# Interface mutations in a nanobody against a Vibrio DUF723 protein

The target is a DUF723 domain-containing protein from Vibrio, possibly a single domain of it. Its site comprises two helical segments and neighbouring loops.

Target sequence: MSLNIDSYLVETYRDNETGVLVKVYESCTTSSEYEHKVRELTNGFVRRLEHKWPDRFKFSLTRYTNTQCEVTLTCKKHLRDFKNYATYVMKSGDGCPECASESNKVICTESLVLIGEAVHGNRYDYSKTKFRNNKKKVVITCPLHGDFHITPTMHIQQEIGCPDCESS

Starting nanobody: QVQLVESGGGLVQAGGSLRLSCAASGSIYIIDYVGWYRQAPGKERELVAAIKLRGGRTYYADSVKGRFTISRDNAKNTVYLQMNSLKPEDTAVYYCAALNTYILLAYWGQGTQVTVSS

Numbering is sequential along each chain and follows no antibody scheme. Initially, the binder's CDR3 covers a hydrophobic patch around target Ile115 and Ile156, its framework meets target Leu114, and its CDR2 pairs with target Glu159. All structures and binding effects here are computed and would need experimental confirmation. Each mutant derives from the parent, the best design at that point.

## 1. Positions 52 and 57

The binder bearing arginine in place of Lys52 and histidine in place of Arg57 is predicted to bind about as well as the parent, which is retained. Arg52 preserves the salt bridge to target Glu159, whereas His57 loses it. New packing against target Leu114 and Ser111 may compensate.

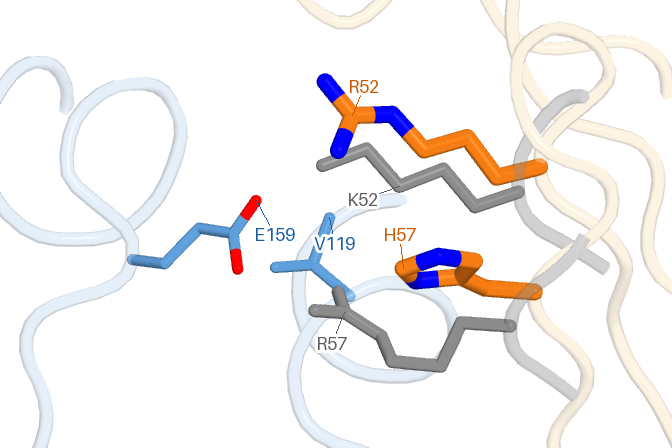
Arginine in place of Lys52 and histidine in place of Arg57 near target Val119 and Glu159, with old side chains gray, new ones orange and target residues blue. Each close-up shows one of several predicted models, with close polar atoms joined by dashes; the description keeps to bonds found in a majority of the models.

## 2. Positions 57 and 102

Modelled with lysine in place of Arg57 and asparagine in place of Tyr102, the mutant seems no different as a binder and is not kept. Lys57 still pairs with target Glu159. Asn102 gives up most of the packing on target Gln157, suggesting that the ring contributes little.

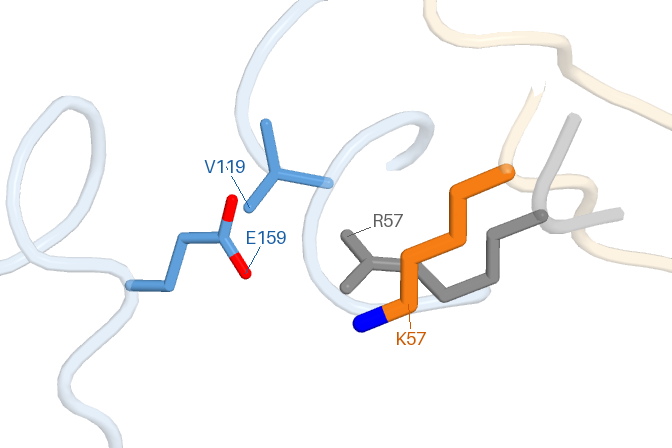
Lysine in place of Arg57, with target Val119 and Glu159.

## 3. Positions 101, 104 and 105

Isoleucine in place of Thr101, phenylalanine in place of Leu104 and threonine in place of Leu105 put predicted binding above the parent's. The pose shifts, and Phe104 adds target Asn134 and Pro152 to leucine's contacts with target Leu112, Ile115, Phe131 and Ile156. Ile101 keeps threonine's contacts, and Thr105 remains peripheral. The larger ring plausibly fills the patch better, although its effect is not isolated. All three mutations carry forward.

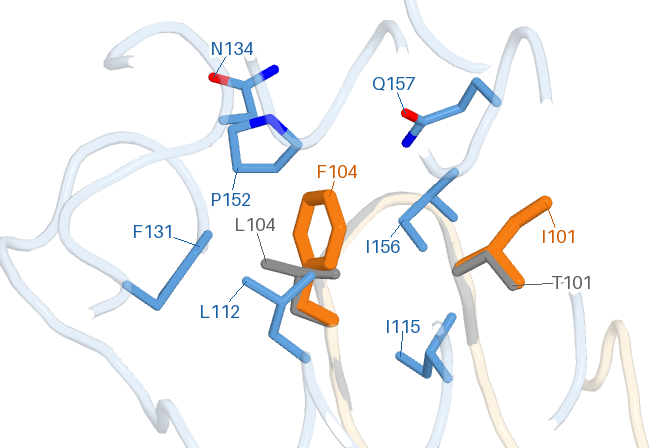
Phenylalanine in place of Leu104 and isoleucine in place of Thr101 near target Ile115, Phe131 and Pro152, with the old binder overlaid on the new pose.

## 4. Positions 101, 103 and 104

The binder bearing threonine in place of Ile101, tyrosine in place of Ile103 and leucine in place of Phe104 is predicted to bind less well than the parent. In a shifted pose, Leu104 lacks the ring's contacts with target Leu112, Asn134 and Pro152. Neither residue at 103 engages the target steadily, so reduced packing is a likely cause. The parent stands.

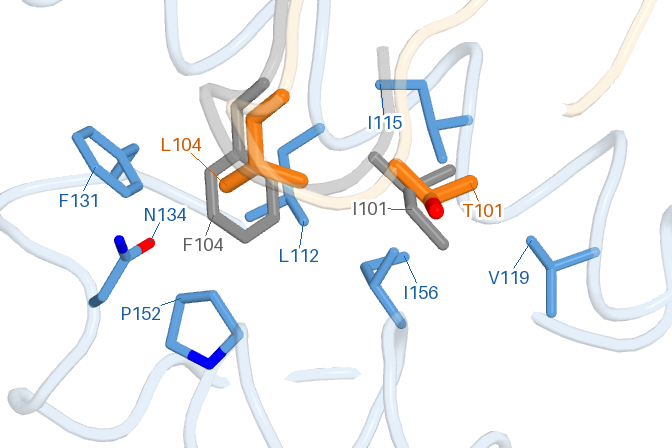
Leucine in place of Phe104 and threonine in place of Ile101, with target Leu112, Ile115, Asn134 and Pro152.

## 5. Positions 52 and 59

With arginine in place of Lys52 and asparagine in place of Tyr59, the modelled mutant appears to bind more strongly and becomes the parent. Tyr59 lay against target Gly121 and Asn122, hydrogen bonding to both. As the pose shifts, the shorter Asn59 bonds instead to the backbone of target Ala118 and Val119, and binder Phe104 gains a backbone hydrogen bond to target Ser111. Arg52 preserves the existing salt bridge, so the compact amide seems the likelier contributor.

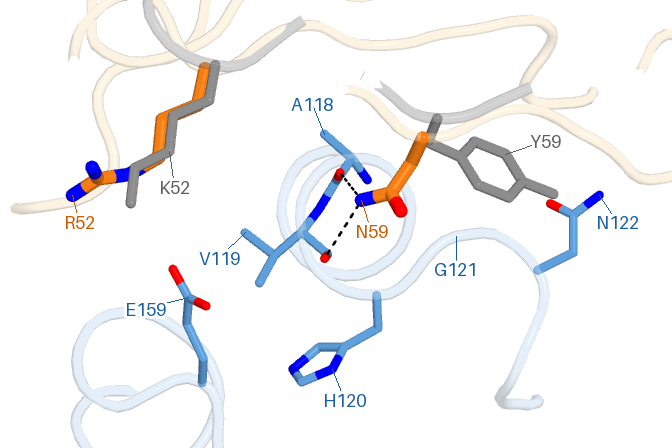
Asparagine in place of Tyr59 and arginine in place of Lys52, with target Ala118, Val119, Gly121 and Glu159.

## 6. Positions 30 and 102

Serine in place of Ile30 and serine in place of Tyr102 leave computed binding level with the parent, and neither is kept. Position 30 has no stable contact before or after. Ser102 only grazes target Lys91 and Gln157, again suggesting that tyrosine's packing is dispensable.

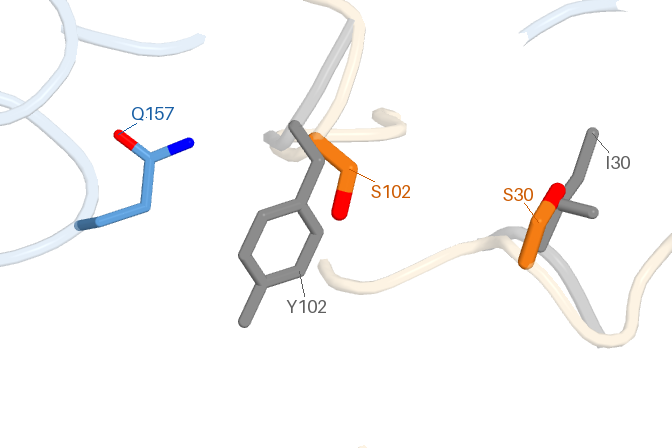
Serine in place of both Tyr102 and Ile30, with target Gln157 and the old binder overlaid on the new pose.

## 7. Positions 100 and 102

The binder bearing aspartate in place of Asn100 and serine in place of Tyr102 is expected to bind less well than the parent and is dropped. Position 100 still only brushes target Ile115, while Ser102 loses packing on target Gln157. Because mutant 6 tolerates that serine, a charge near hydrophobic surface may be responsible, though the contacts do not settle this.

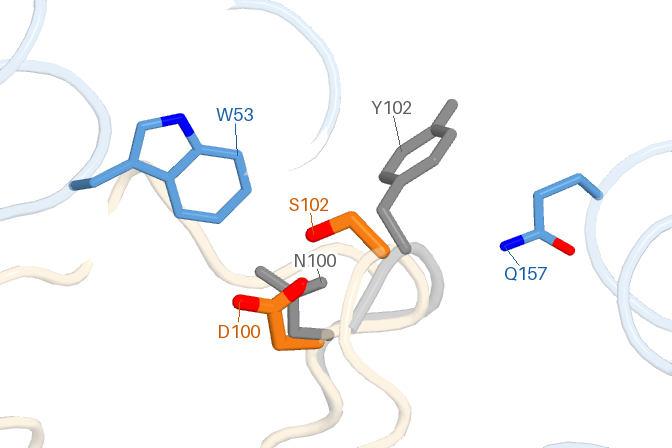
Serine in place of Tyr102 and aspartate in place of Asn100, with target Trp53 and Gln157 and the old binder overlaid on the new pose.

## 8. Positions 29, 59 and 101

Modelled with aspartate in place of Tyr29, tyrosine in place of Asn59 and phenylalanine in place of Ile101, the mutant seems a far weaker binder and is discarded. No reliable pose emerges, so its contacts are unknown. In the parent, Tyr29 has no steady contact, making lost Asn59 hydrogen bonds or crowding at 101 the more plausible causes.

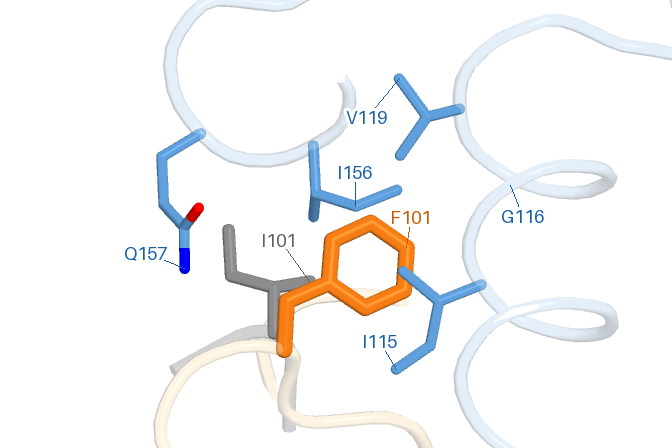
Phenylalanine in place of Ile101, overlaid on the parent's pose near target Ile115, Ile156 and Gln157.

## 9. Positions 99 and 102

Tryptophan in place of Leu99 and asparagine in place of Tyr102 put predicted binding below that of the parent, which stays. Trp99 covers target Leu114 and Ile115 as leucine did, and Asn102 trades packing on target Gln157 for a backbone hydrogen bond. However, binder Ile101 and Phe104 lose their backbone hydrogen bonds, and Phe104 leaves target Ile115. The bulky indole may displace the loop.

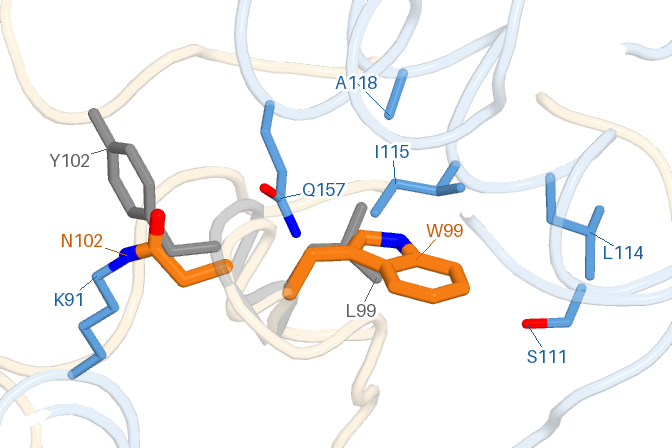
Tryptophan in place of Leu99 and asparagine in place of Tyr102 near target Leu114, Ile115 and Gln157, with the old binder overlaid on the new pose.

## 10. Positions 59 and 104

The binder bearing valine in place of Asn59 and glutamine in place of Phe104 is predicted to bind far less well than the parent and is set aside. Valine's side chain cannot hydrogen bond to the target backbone. Gln104 bonds to target Asn134 but loses target Leu112, Phe131 and Pro152. Each mutation probably mismatches its surroundings, one too nonpolar and the other too polar.

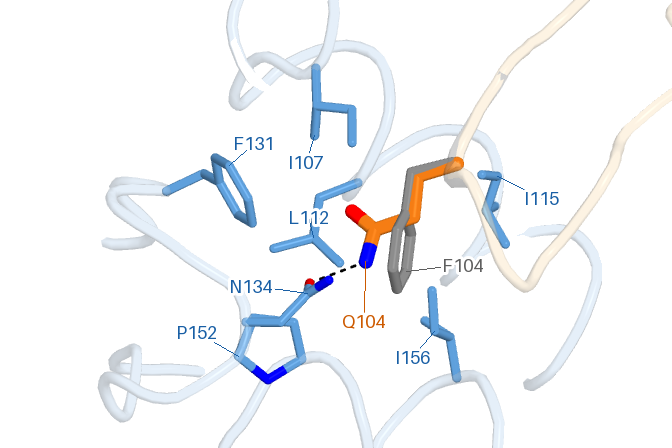
Glutamine in place of Phe104 near target Ile115, Phe131 and Asn134, with the old binder overlaid on the new pose.

## 11. Positions 59 and 100

With tyrosine in place of Asn59 and serine in place of Asn100, the modelled mutant appears to bind far more weakly and is not kept. Tyr59 returns to target Asn122, giving up the bonds to target Ala118 and Val119, and binder Phe104 loses target Phe131. Position 100 remains marginal to the interface, which points toward 59, although Asn100 could help shape CDR3.

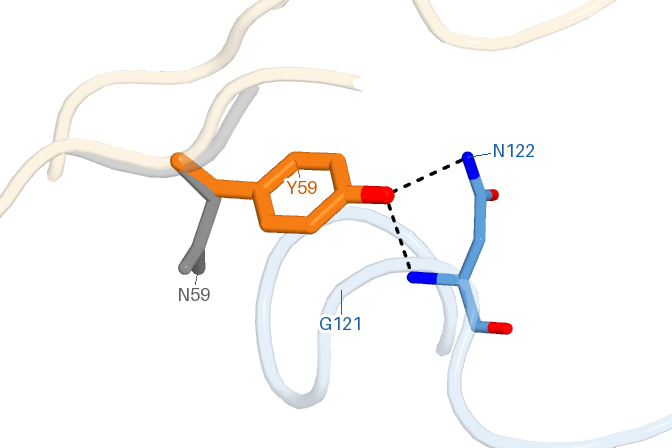
Tyrosine in place of Asn59 near target Gly121 and Asn122, with the old binder overlaid on the new pose.

## 12. Positions 33 and 101

Asparagine in place of Tyr33 and valine in place of Ile101 put computed binding far below that of the parent, which is retained. In CDR1, Asn33 loses the ring's packing on target Ala118 and Val119. Val101 still meets target Ile115 and Ile156 but lacks the backbone hydrogen bond to target Gln157. Either loss could matter.

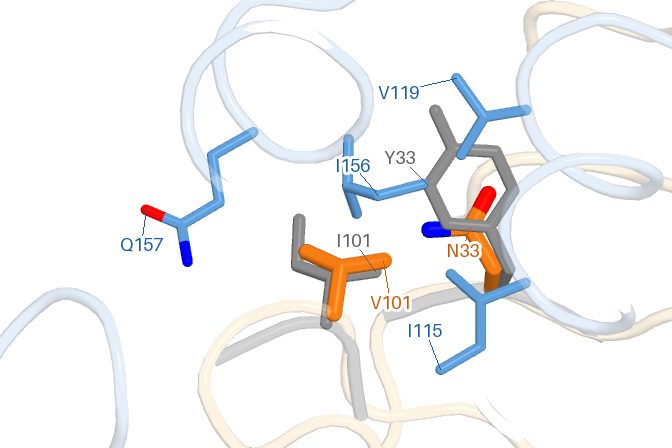
Valine in place of Ile101 and asparagine in place of Tyr33 near target Val119, Ile156 and Gln157, with the old binder overlaid on the new pose.

## 13. Positions 33, 104 and 106

The binder bearing proline in place of Tyr33, serine in place of Phe104 and tryptophan in place of Ala106 is expected to bind far less well than the parent and is discarded. It cannot be placed reliably on the target, so explanations are tentative. The mutations remove interface rings and add bulk where the binder's backbone bonds to target Ser111.

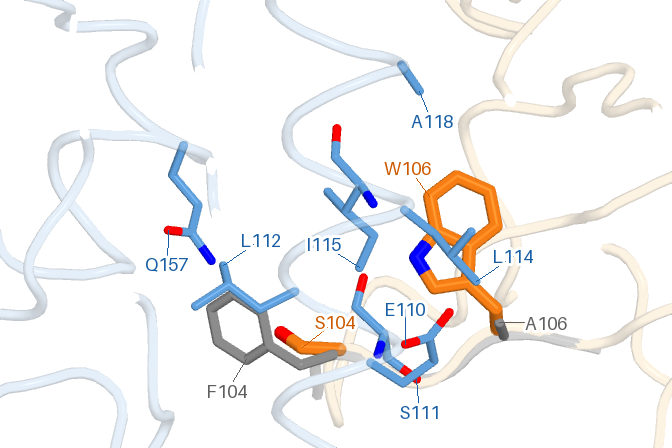
Serine in place of Phe104 and tryptophan in place of Ala106, overlaid on the parent's pose near target Ser111, Leu112 and Ile115.

## 14. Positions 59 and 104

Modelled with histidine in place of Asn59 and methionine in place of Phe104, the mutant seems a weaker binder, and the parent stands. His59 keeps the hydrogen bond to target Val119 but not to Ala118. Met104 retains target Leu112, Ile115 and Ile156 but misses Phe131, Asn134 and Pro152. Partly preserved chemistry may explain why the loss is smaller than in mutant 10.

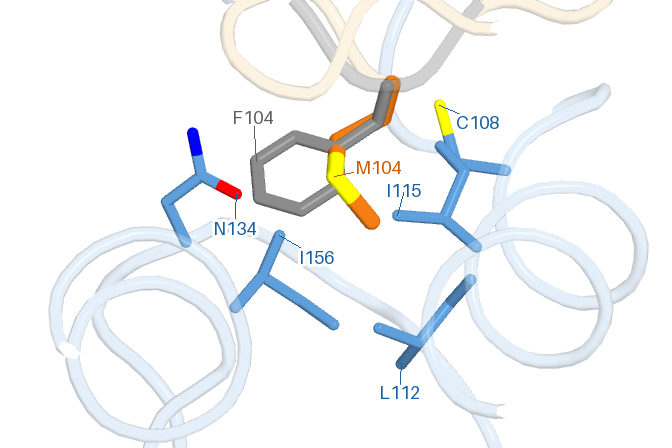
Methionine in place of Phe104 near target Leu112, Ile115 and Ile156, with the old binder overlaid on the new pose.

## 15. Positions 102 and 103

Serine in place of Tyr102 and aspartate in place of Ile103 put predicted binding far above the parent's, and both are kept. Local contacts do not explain this: Ser102 only skims target Gln157, and Asp103, like isoleucine, has no steady partner. The pose shifts, bringing binder Val2, Phe104 and Thr105 to target Asn104, Gln157 and Lys105 respectively, while binder Ile101 leaves target Ile115. Since earlier Ser102 mutants show no gain, Asp103 or the combination may act through loop conformation.

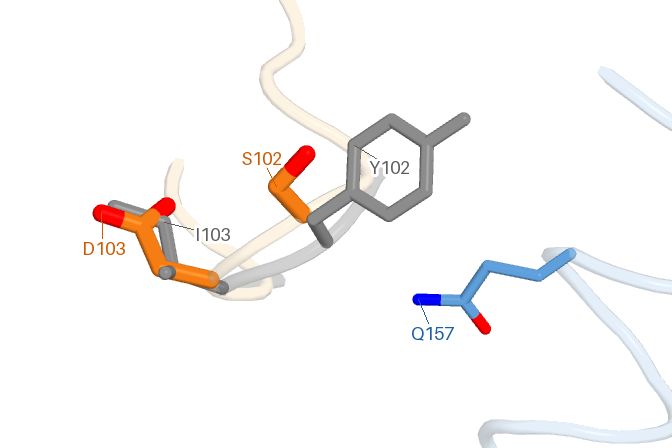
Serine in place of Tyr102 and aspartate in place of Ile103, with target Gln157 and the old binder overlaid on the new pose.

## Final design and target preferences

The best design combines mutants 3, 5 and 15. It is predicted to bind far better than the starting nanobody, with a confidently modelled interface.

Final sequence: QVQLVESGGGLVQAGGSLRLSCAASGSIYIIDYVGWYRQAPGKERELVAAIRLRGGRTNYADSVKGRFTISRDNAKNTVYLQMNSLKPEDTAVYYCAALNISDFTAYWGQGTQVTVSS

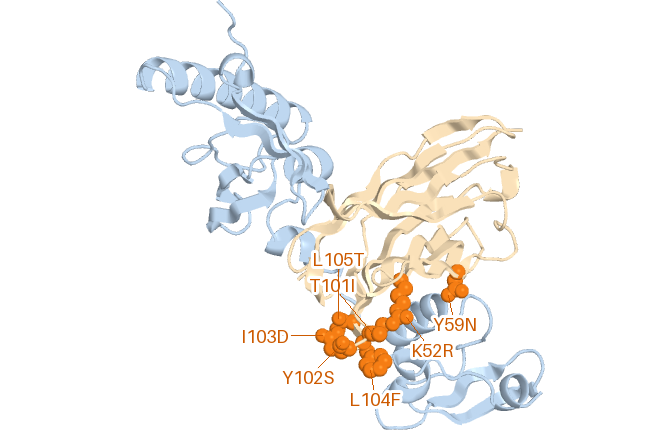
The final complex, with the target pale blue, the binder pale orange and side chains that differ from the start as orange spheres.

The predictions favor an aromatic ring at binder position 104 for the target's hydrophobic patch, and a compact amide at 59 for the backbone of target Ala118 and Val119. Binder Tyr33, Leu99 and Ile101 supply the surrounding packing, framework Tyr37 and Trp108 cover target Leu114, and a basic residue at 57 pairs with target Glu159. Serine with aspartate is favored at 102 and 103 despite little direct contact.

Because the mutations come in groups, individual preferences remain inferences. The predictions disfavor designs with nonaromatic residues at 104, bulky or nonpolar residues at 59, large rings at 99 or 101, or replacements for Tyr33 or Asn100.